# Editing a minibinder against a DUF433 domain-containing protein

The target is a DUF433 domain-containing protein from an Acidobacteriota bacterium.

Target sequence: MAVAATSYEHIAIDENGVPQIVGANTKVVEVVVHMRASGISAEQLAVELPHLTPAQIHSAMAYYWDHKDELDADVARRREYAERMRREMGQPPIVGKLRQQGLI

Starting minibinder: MSFTEEEKRELWEKARDELLEKLEEVKRGERSPNQPLSYSAVGNGIRVYPLPPKEGEEPMVRVELDFNAKYSGKPPDRRRIPRDKFIEVLKQ

Here is the predicted structure of the unmutated complex.
């Protein structure tokens, strides 16, 4: 689903201009924020998210550091949007259903 | 922006139907269990990881309960749920 290649193995730009890990349905920024939020290494992230390889994760991090200002701004926009939509929409209904049945 | 209760229901029903289709494909062996799936509306939702089957264990999914928590620096909250039970709840 890549629209434009990059010079980074595993990294392409999707139809919305967003850097993605090719074939993984995972944005570069998702890797970055996930590792930061959990305080884990790329190797630990690959254990947590087995659809990603360490090679893919390291390429995403390299891309991030070379495009840091742009991607940090994207993270901030995503945070703001997510916070607004959470206030408007509430929790996804399945979360309440799972909790009601003791599955979470 | 504000959503009516009917609009919310429609958005979540669409998300449910799409996830159900993909999970049925996983059960039939037509979709890799290694690819993440989602249940979401307007950019908020959960992430669903169909786990590769383990010998002697019923099929499981790992569910990340708020896939946007990481953007606010919150650690992900992930739970393991039997796949068929998750599907049963999703259909409710």
């Amino acid at each position: 689903m890549a629209v434009a290649a990059t010079s980074y193995e595993h990294i392409a730009i999707d139809e919305n201009g967003v850097p993605q890990i090719v074939g993984a349905n995972t944005k570069v920024v998702e890797v970055v924020v996930h590792m930061r939020a959990s305080g884990i290494s790329a190797e630990q992230l690959a254990v947590e998210l087995p659809h990603l390889t360490p090679a893919q994760i390291h390429s995403a991090m390299a891309y991030y550091w070379d495009h840091k200002d742009e991607l940090d701004a994207d993270v901030a926009r995503r945070r703001e949007y997510a916070e607004r939509m959470r206030r408007e929409m509430g929790q996804p209904p399945i979360v309440g259903k799972l909790r009601q049945q003791g599955l979470i | 922006m504000s959503f009516t209760e009917e609009e919310k229901r429609e958005l979540w029903e669409k998300a449910r139907d799409e996830l159900l289709e993909k999970l049925e494909e996983v059960k039939r062996g037509e979709r890799s269990p290694n690819q993440p799936l989602s249940y979401s509306a307007v950019g908020n939702g959960i992430r669903v990881y169909p786990l590769p089957p383990k010998e002697g264990e019923e099929p499981m999914v790992r569910v990340e309960l708020d896939f946007n928590a990481k953007y606010s620096g919150k650690p992900p909250d992930r739970r393991r749920i039997p796949r068929d039970k998750f599907i049963e709840v999703l259909k409710q």

All structures and binding effects described here come from computational prediction rather than measurement.

1. In the computational model, does R62Q, in the binder's third strand, tighten or loosen the complex relative to the starting design? It tightens it greatly, and this candidate becomes the reference, the design that further edits build on and are compared with. Arginine and glutamine both hydrogen-bond to the backbone of target E48, so that bond does not explain the gain. Elsewhere, binder I46 and V89 take the place of binder F86 against target I94, and binder R47 gains a hydrogen bond to the backbone of target N25. The shorter, neutral side chain may let the surrounding interface settle better.

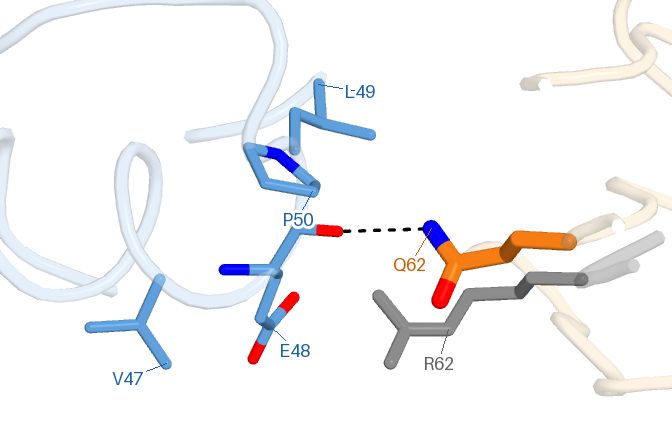
Binder edit R62Q, with the old side chain in gray, the new one in orange and target V47, E48, L49 and P50 in blue. Throughout, dashed lines are the polar contacts of just the one model drawn; the description keeps to bonds found in a majority of the models.

2. Does N68S, in the binder's second helix, bring about stronger binding than that of the reference? No, predicted binding weakens, and N68 stays. Asparagine rests against target A82, which the shorter serine hardly reaches. Losing that fit may be the cost, though other contacts shift too, including binder F86 replacing binder V89 at target I94.

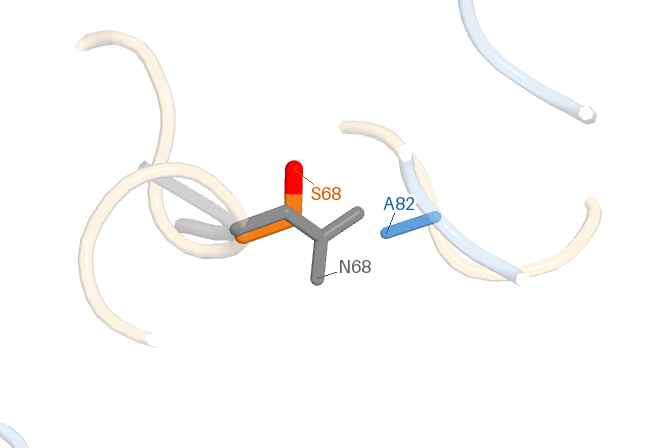
Binder edit N68S beside target A82.

3. In which direction does N44K, in the binder's second strand, push predicted binding? Sharply downward, so the edit is dropped. Asparagine only grazes target M85 and R86. Lysine reaches target M89 and P92 but brings its positive charge close to target R86. Repulsion between like charges probably outweighs the added contact.

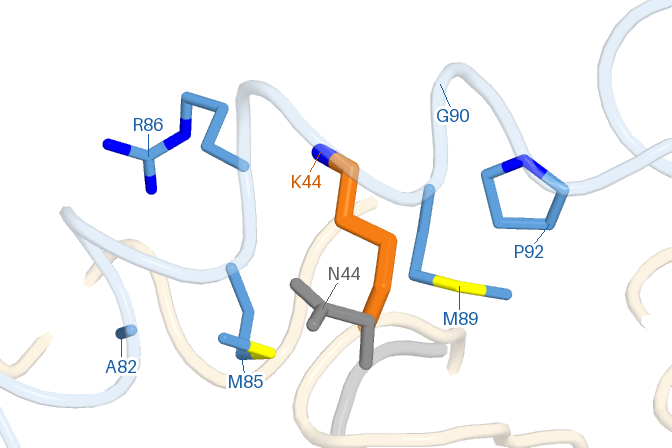
Binder edit N44K among target M85, R86, M89 and P92.

4. Does N34E, in a binder loop, tighten or loosen the modelled complex? It loosens it, and the reference stands. Asparagine lightly brushes target G23, A24 and H51, while glutamate brushes only H51. Such faint contacts do not explain the decline.

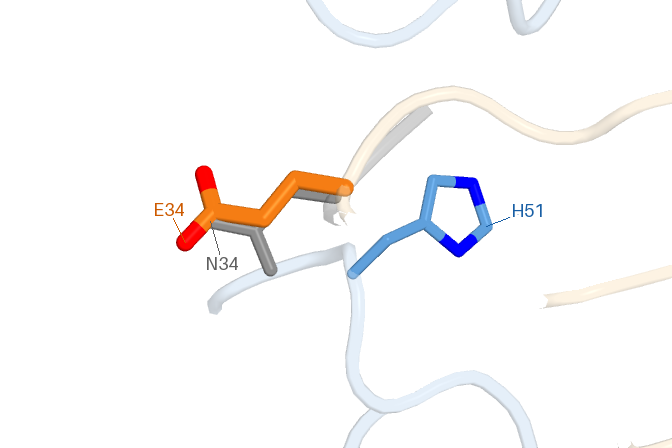
Binder edit N34E near target H51.

5. Does R47H, in the binder's second strand, give stronger binding than the reference? No, computed binding weakens greatly, and R47 is retained. Arginine forms a salt bridge with target E30 and a hydrogen bond to the backbone of target N25. Histidine, shorter and usually uncharged, manages only a hydrogen bond to E30. Contacts also rearrange elsewhere, but the site seems to need arginine's charge and reach.

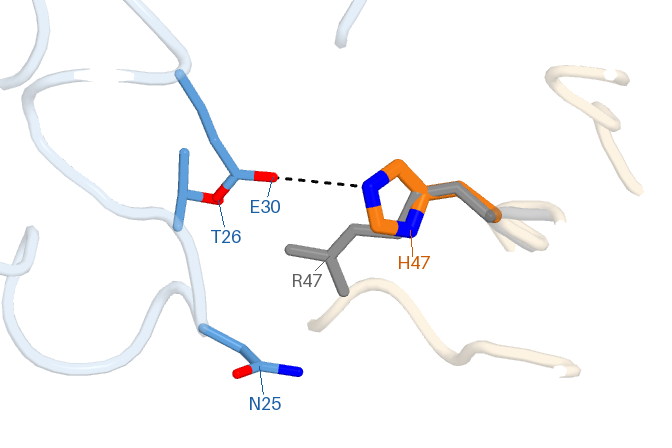
Binder edit R47H with target N25, T26 and E30.

6. In which direction does K70P, in the binder's second helix, push predicted binding? Upward, and this candidate, which also carries R62Q, becomes the reference. Lysine lies against target E30, V33 and H34, and proline keeps the V33 and H34 contacts. Meanwhile binder Q35 meets target A24, and binder N44 settles against target R86 and hydrogen-bonds to the backbone of target A82. A compact, nonpolar residue may suit this face of the target helix better than a long, charged one.

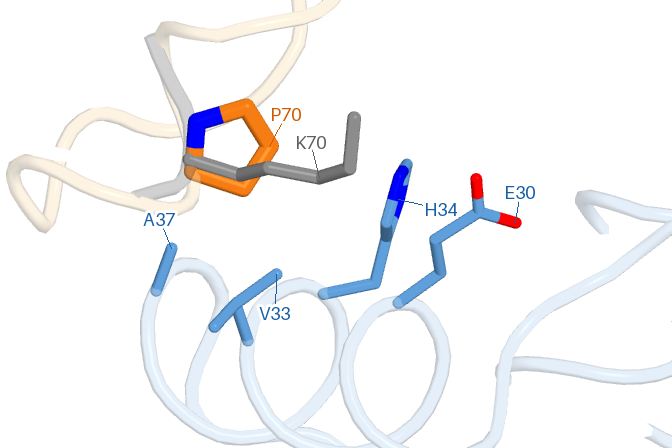
Binder edit K70P with target E30, V33, H34 and A37.

7. In the model, does Y49F, in the binder's second strand, tighten or loosen the complex? Neither; it is essentially unchanged, and Y49 stays. Both rings sit against target L49 and H51, which suggests that the tyrosine hydroxyl adds little.

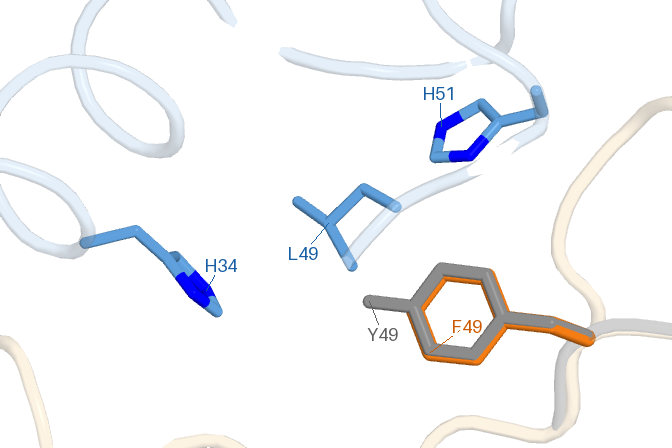
Binder edit Y49F with target H34, L49 and H51.

8. Does I46V, also in the binder's second strand, strengthen binding? No; predicted binding roughly matches the reference, which keeps I46. Valine is a carbon smaller than isoleucine but still touches target I94, so either branched hydrophobic side chain appears to serve.

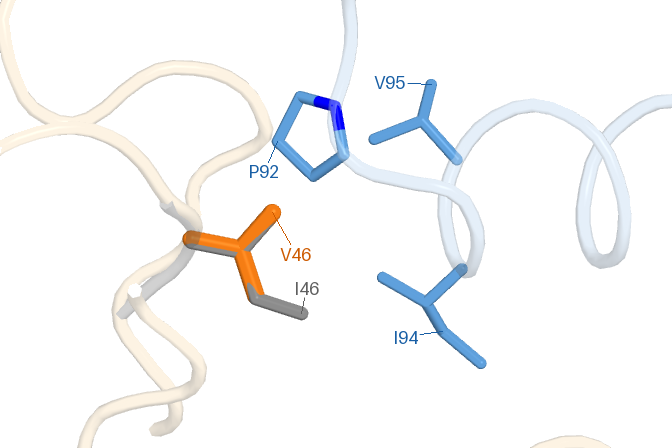
Binder edit I46V near target P92, I94 and V95.

9. In which direction does S72Q, in the binder's second helix, push computed binding? Nowhere of note, so the edit is set aside. Serine touches target R79 and hydrogen-bonds to target E83, whereas glutamine simply leans on E83. Binder N44 also loses its bond to the backbone of target A82 and gains contact with target M85. These hydrogen bonds seem either modest in value or offset by the new packing.

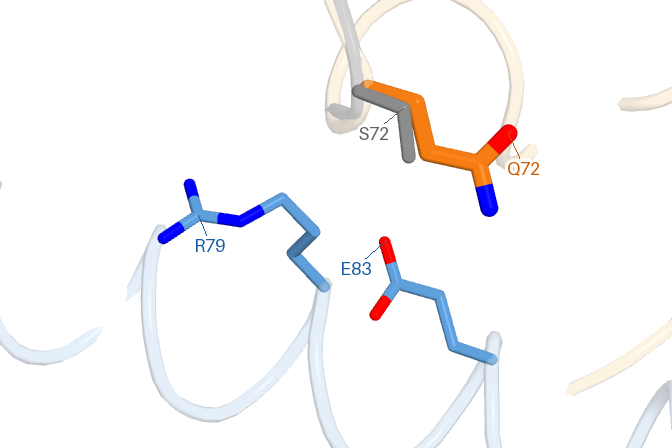
Binder edit S72Q with target R79 and E83.

10. Does P70V, in the binder's second helix, tighten or loosen the modelled complex? Neither, and proline remains. Valine covers target V33 and H34 as proline does and adds target A37, while binder Y71 and S72 lose touch with target V29 and R79, respectively. Since valine does about as well, the earlier gain here probably reflects replacing lysine with something small and nonpolar, more than any special property of proline's ring.

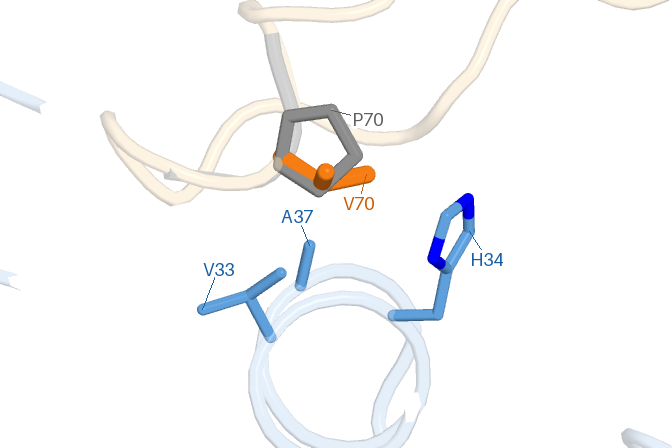
Binder edit P70V with target V33, H34 and A37.

11. Does the binder loop edit N34Q bring about stronger binding? No; the prediction is level with the reference, and N34 stays. Asparagine skims target H51, and glutamine skims target P50 and H51. Glutamine is about the size of glutamate, so the setback with N34E may stem from charge rather than length, although that edit was made on an earlier reference.

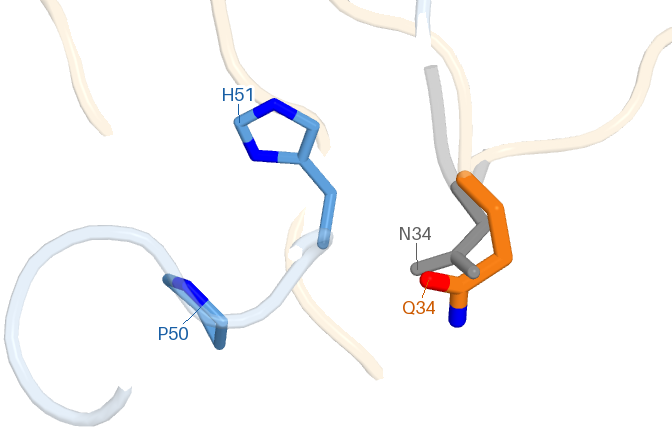
Binder edit N34Q near target P50 and H51.

12. In which direction does Y39A, in the binder's first strand, push predicted binding? It stays about where it was, and the reference keeps Y39. Tyrosine lies across target P92, P93 and I94, while alanine makes no lasting contact with the target. New contacts, binder L11 with target M89 and binder N44 with target A82, may compensate. A residue can look well seated and still be dispensable.

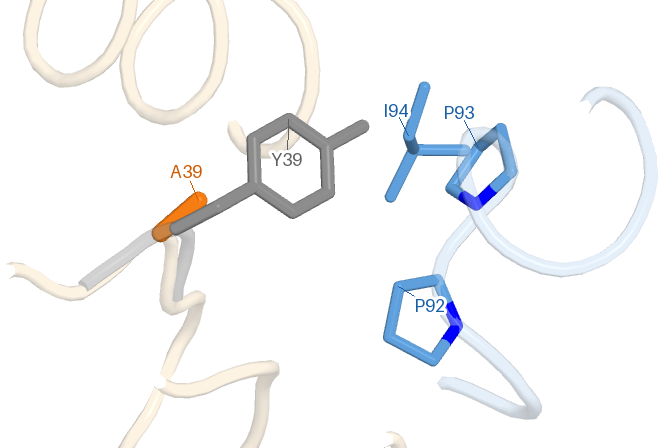
Binder edit Y39A with target P92, P93 and I94.

13. In the model, does N44S, in the binder's second strand, tighten or loosen the complex? Neither to any clear degree, so N44 remains. Serine gives up asparagine's hydrogen bond to the backbone of target A82 and its close fit against target R86, leaving only glancing contact with target M85, R86 and M89. This tolerance suggests that N44K suffers from the charge or bulk that lysine introduces.

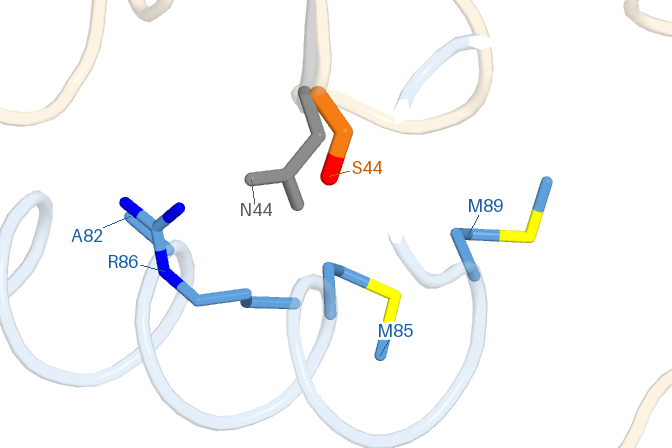
Binder edit N44S among target A82, M85, R86 and M89.

14. Does Y71E, in the binder's second helix, produce stronger binding than the reference? No, predicted binding is far weaker, and the edit is discarded. Tyrosine spans target V29, V33, V75, R78 and R79, of which glutamate retains only V33 and R78. The backbone of binder Q92 also loses its hydrogen bond to target K97. Nearby arginines might seem to invite an acid, but the valine-lined site apparently prefers a broad ring.

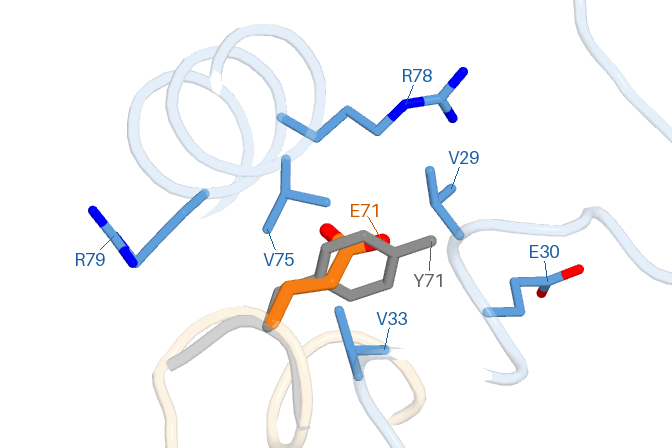
Binder edit Y71E among target V29, V33, V75, R78 and R79.

15. In which direction does L90K, in the binder's third helix, push computed binding? Downward, and L90 is kept. Both side chains touch target I94, but the hydrogen bond between the backbone of binder Q92 and target K97 disappears. That loss may contribute, and a charged lysine is probably a poorer partner than leucine for the hydrophobic I94.

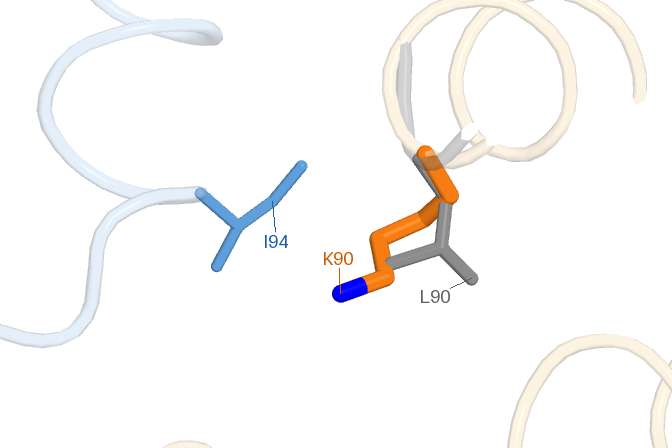
Binder edit L90K beside target I94.

16. Does Y71Q, in the binder's second helix, tighten or loosen the modelled complex? It loosens it severely, and tyrosine stays. Glutamine holds on to target V33 and R79 but loses target V29, V75 and R78. Because neutral and acidic replacements both fare badly, the likeliest shared cause is the missing aromatic bulk.

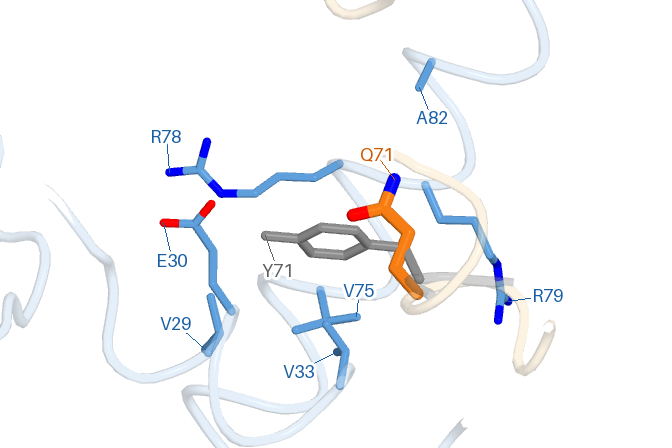
Binder edit Y71Q among target V29, V33, V75, R78 and R79.

17. Does S2Y, in the loop at the binder's N terminus, bring about stronger binding? No; predicted binding is much like that of the reference, which keeps S2. Both residues make only marginal contact with target E88, so the larger side chain seems to find nothing to hold. Binder R79 comes near the like charge of target R99 with no evident net penalty.

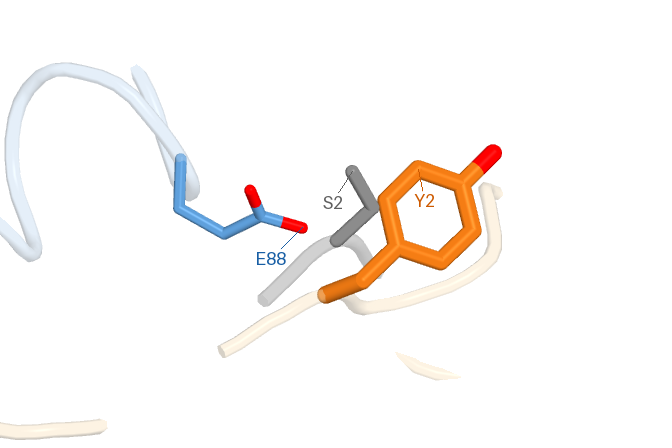
Binder edit S2Y near target E88.

18. In which direction does R78F, in the binder's fourth strand, push predicted binding? Nowhere; it stays about level, and the edit is not adopted. The binder's arginine forms a salt bridge with target E48 and touches target L49, while phenylalanine lies against both. Packing by the ring, perhaps helped by a new contact between binder M1 and target M85, may make up for the lost charge pair.

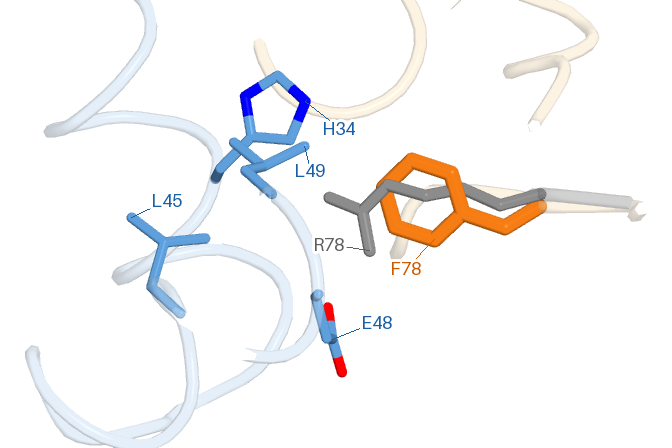
Binder edit R78F with target H34, L45, E48 and L49.

The best design overall carries R62Q and K70P. It is predicted to bind far better than the starting design, and its interface is modelled with confidence.

Final minibinder: MSFTEEEKRELWEKARDELLEKLEEVKRGERSPNQPLSYSAVGNGIRVYPLPPKEGEEPMVQVELDFNAPYSGKPPDRRRIPRDKFIEVLKQ

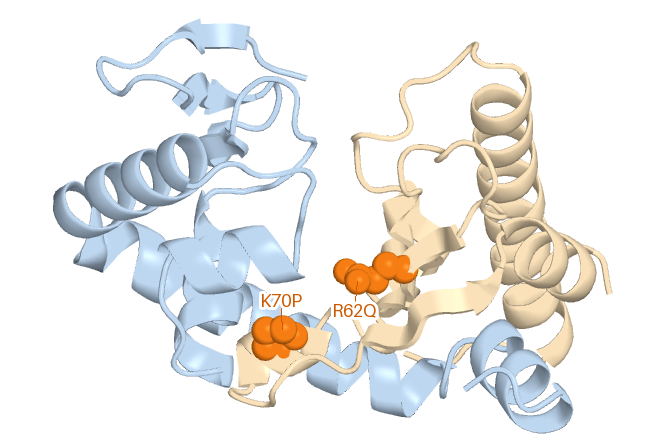
The whole final complex, with the target in pale blue, the binder in pale orange and the side chains from R62Q and K70P as orange spheres.

Among the positions tested, the predictions point to binder Y71 and R47 as the main supports of the interface. They favor a large aromatic side chain at 71, set among target V29, V33, V75, R78 and R79, and a long, positive one at 47, paired with target E30. On the binder they also favor glutamine over arginine at 62, by the backbone of target E48; a compact, nonpolar residue at 70, against target V33 and H34; asparagine over serine at 68, against target A82; and leucine over lysine at 90, against target I94. The modelled interface also includes binder F3, W12 and V42 around target M89, and binder I81, F86 and V89 around target L98, though no edit tests these hydrophobic contacts directly.

The predictions disfavor trading the ring at binder position 71 for a smaller polar group, replacing binder R47 with histidine, placing lysine at binder position 44 near target R86, and putting glutamate at binder position 34. They tolerate the binder edits S2Y, N34Q, Y39A, N44S, I46V, Y49F, P70V, S72Q and R78F one at a time, but none offers a clear gain in predicted binding.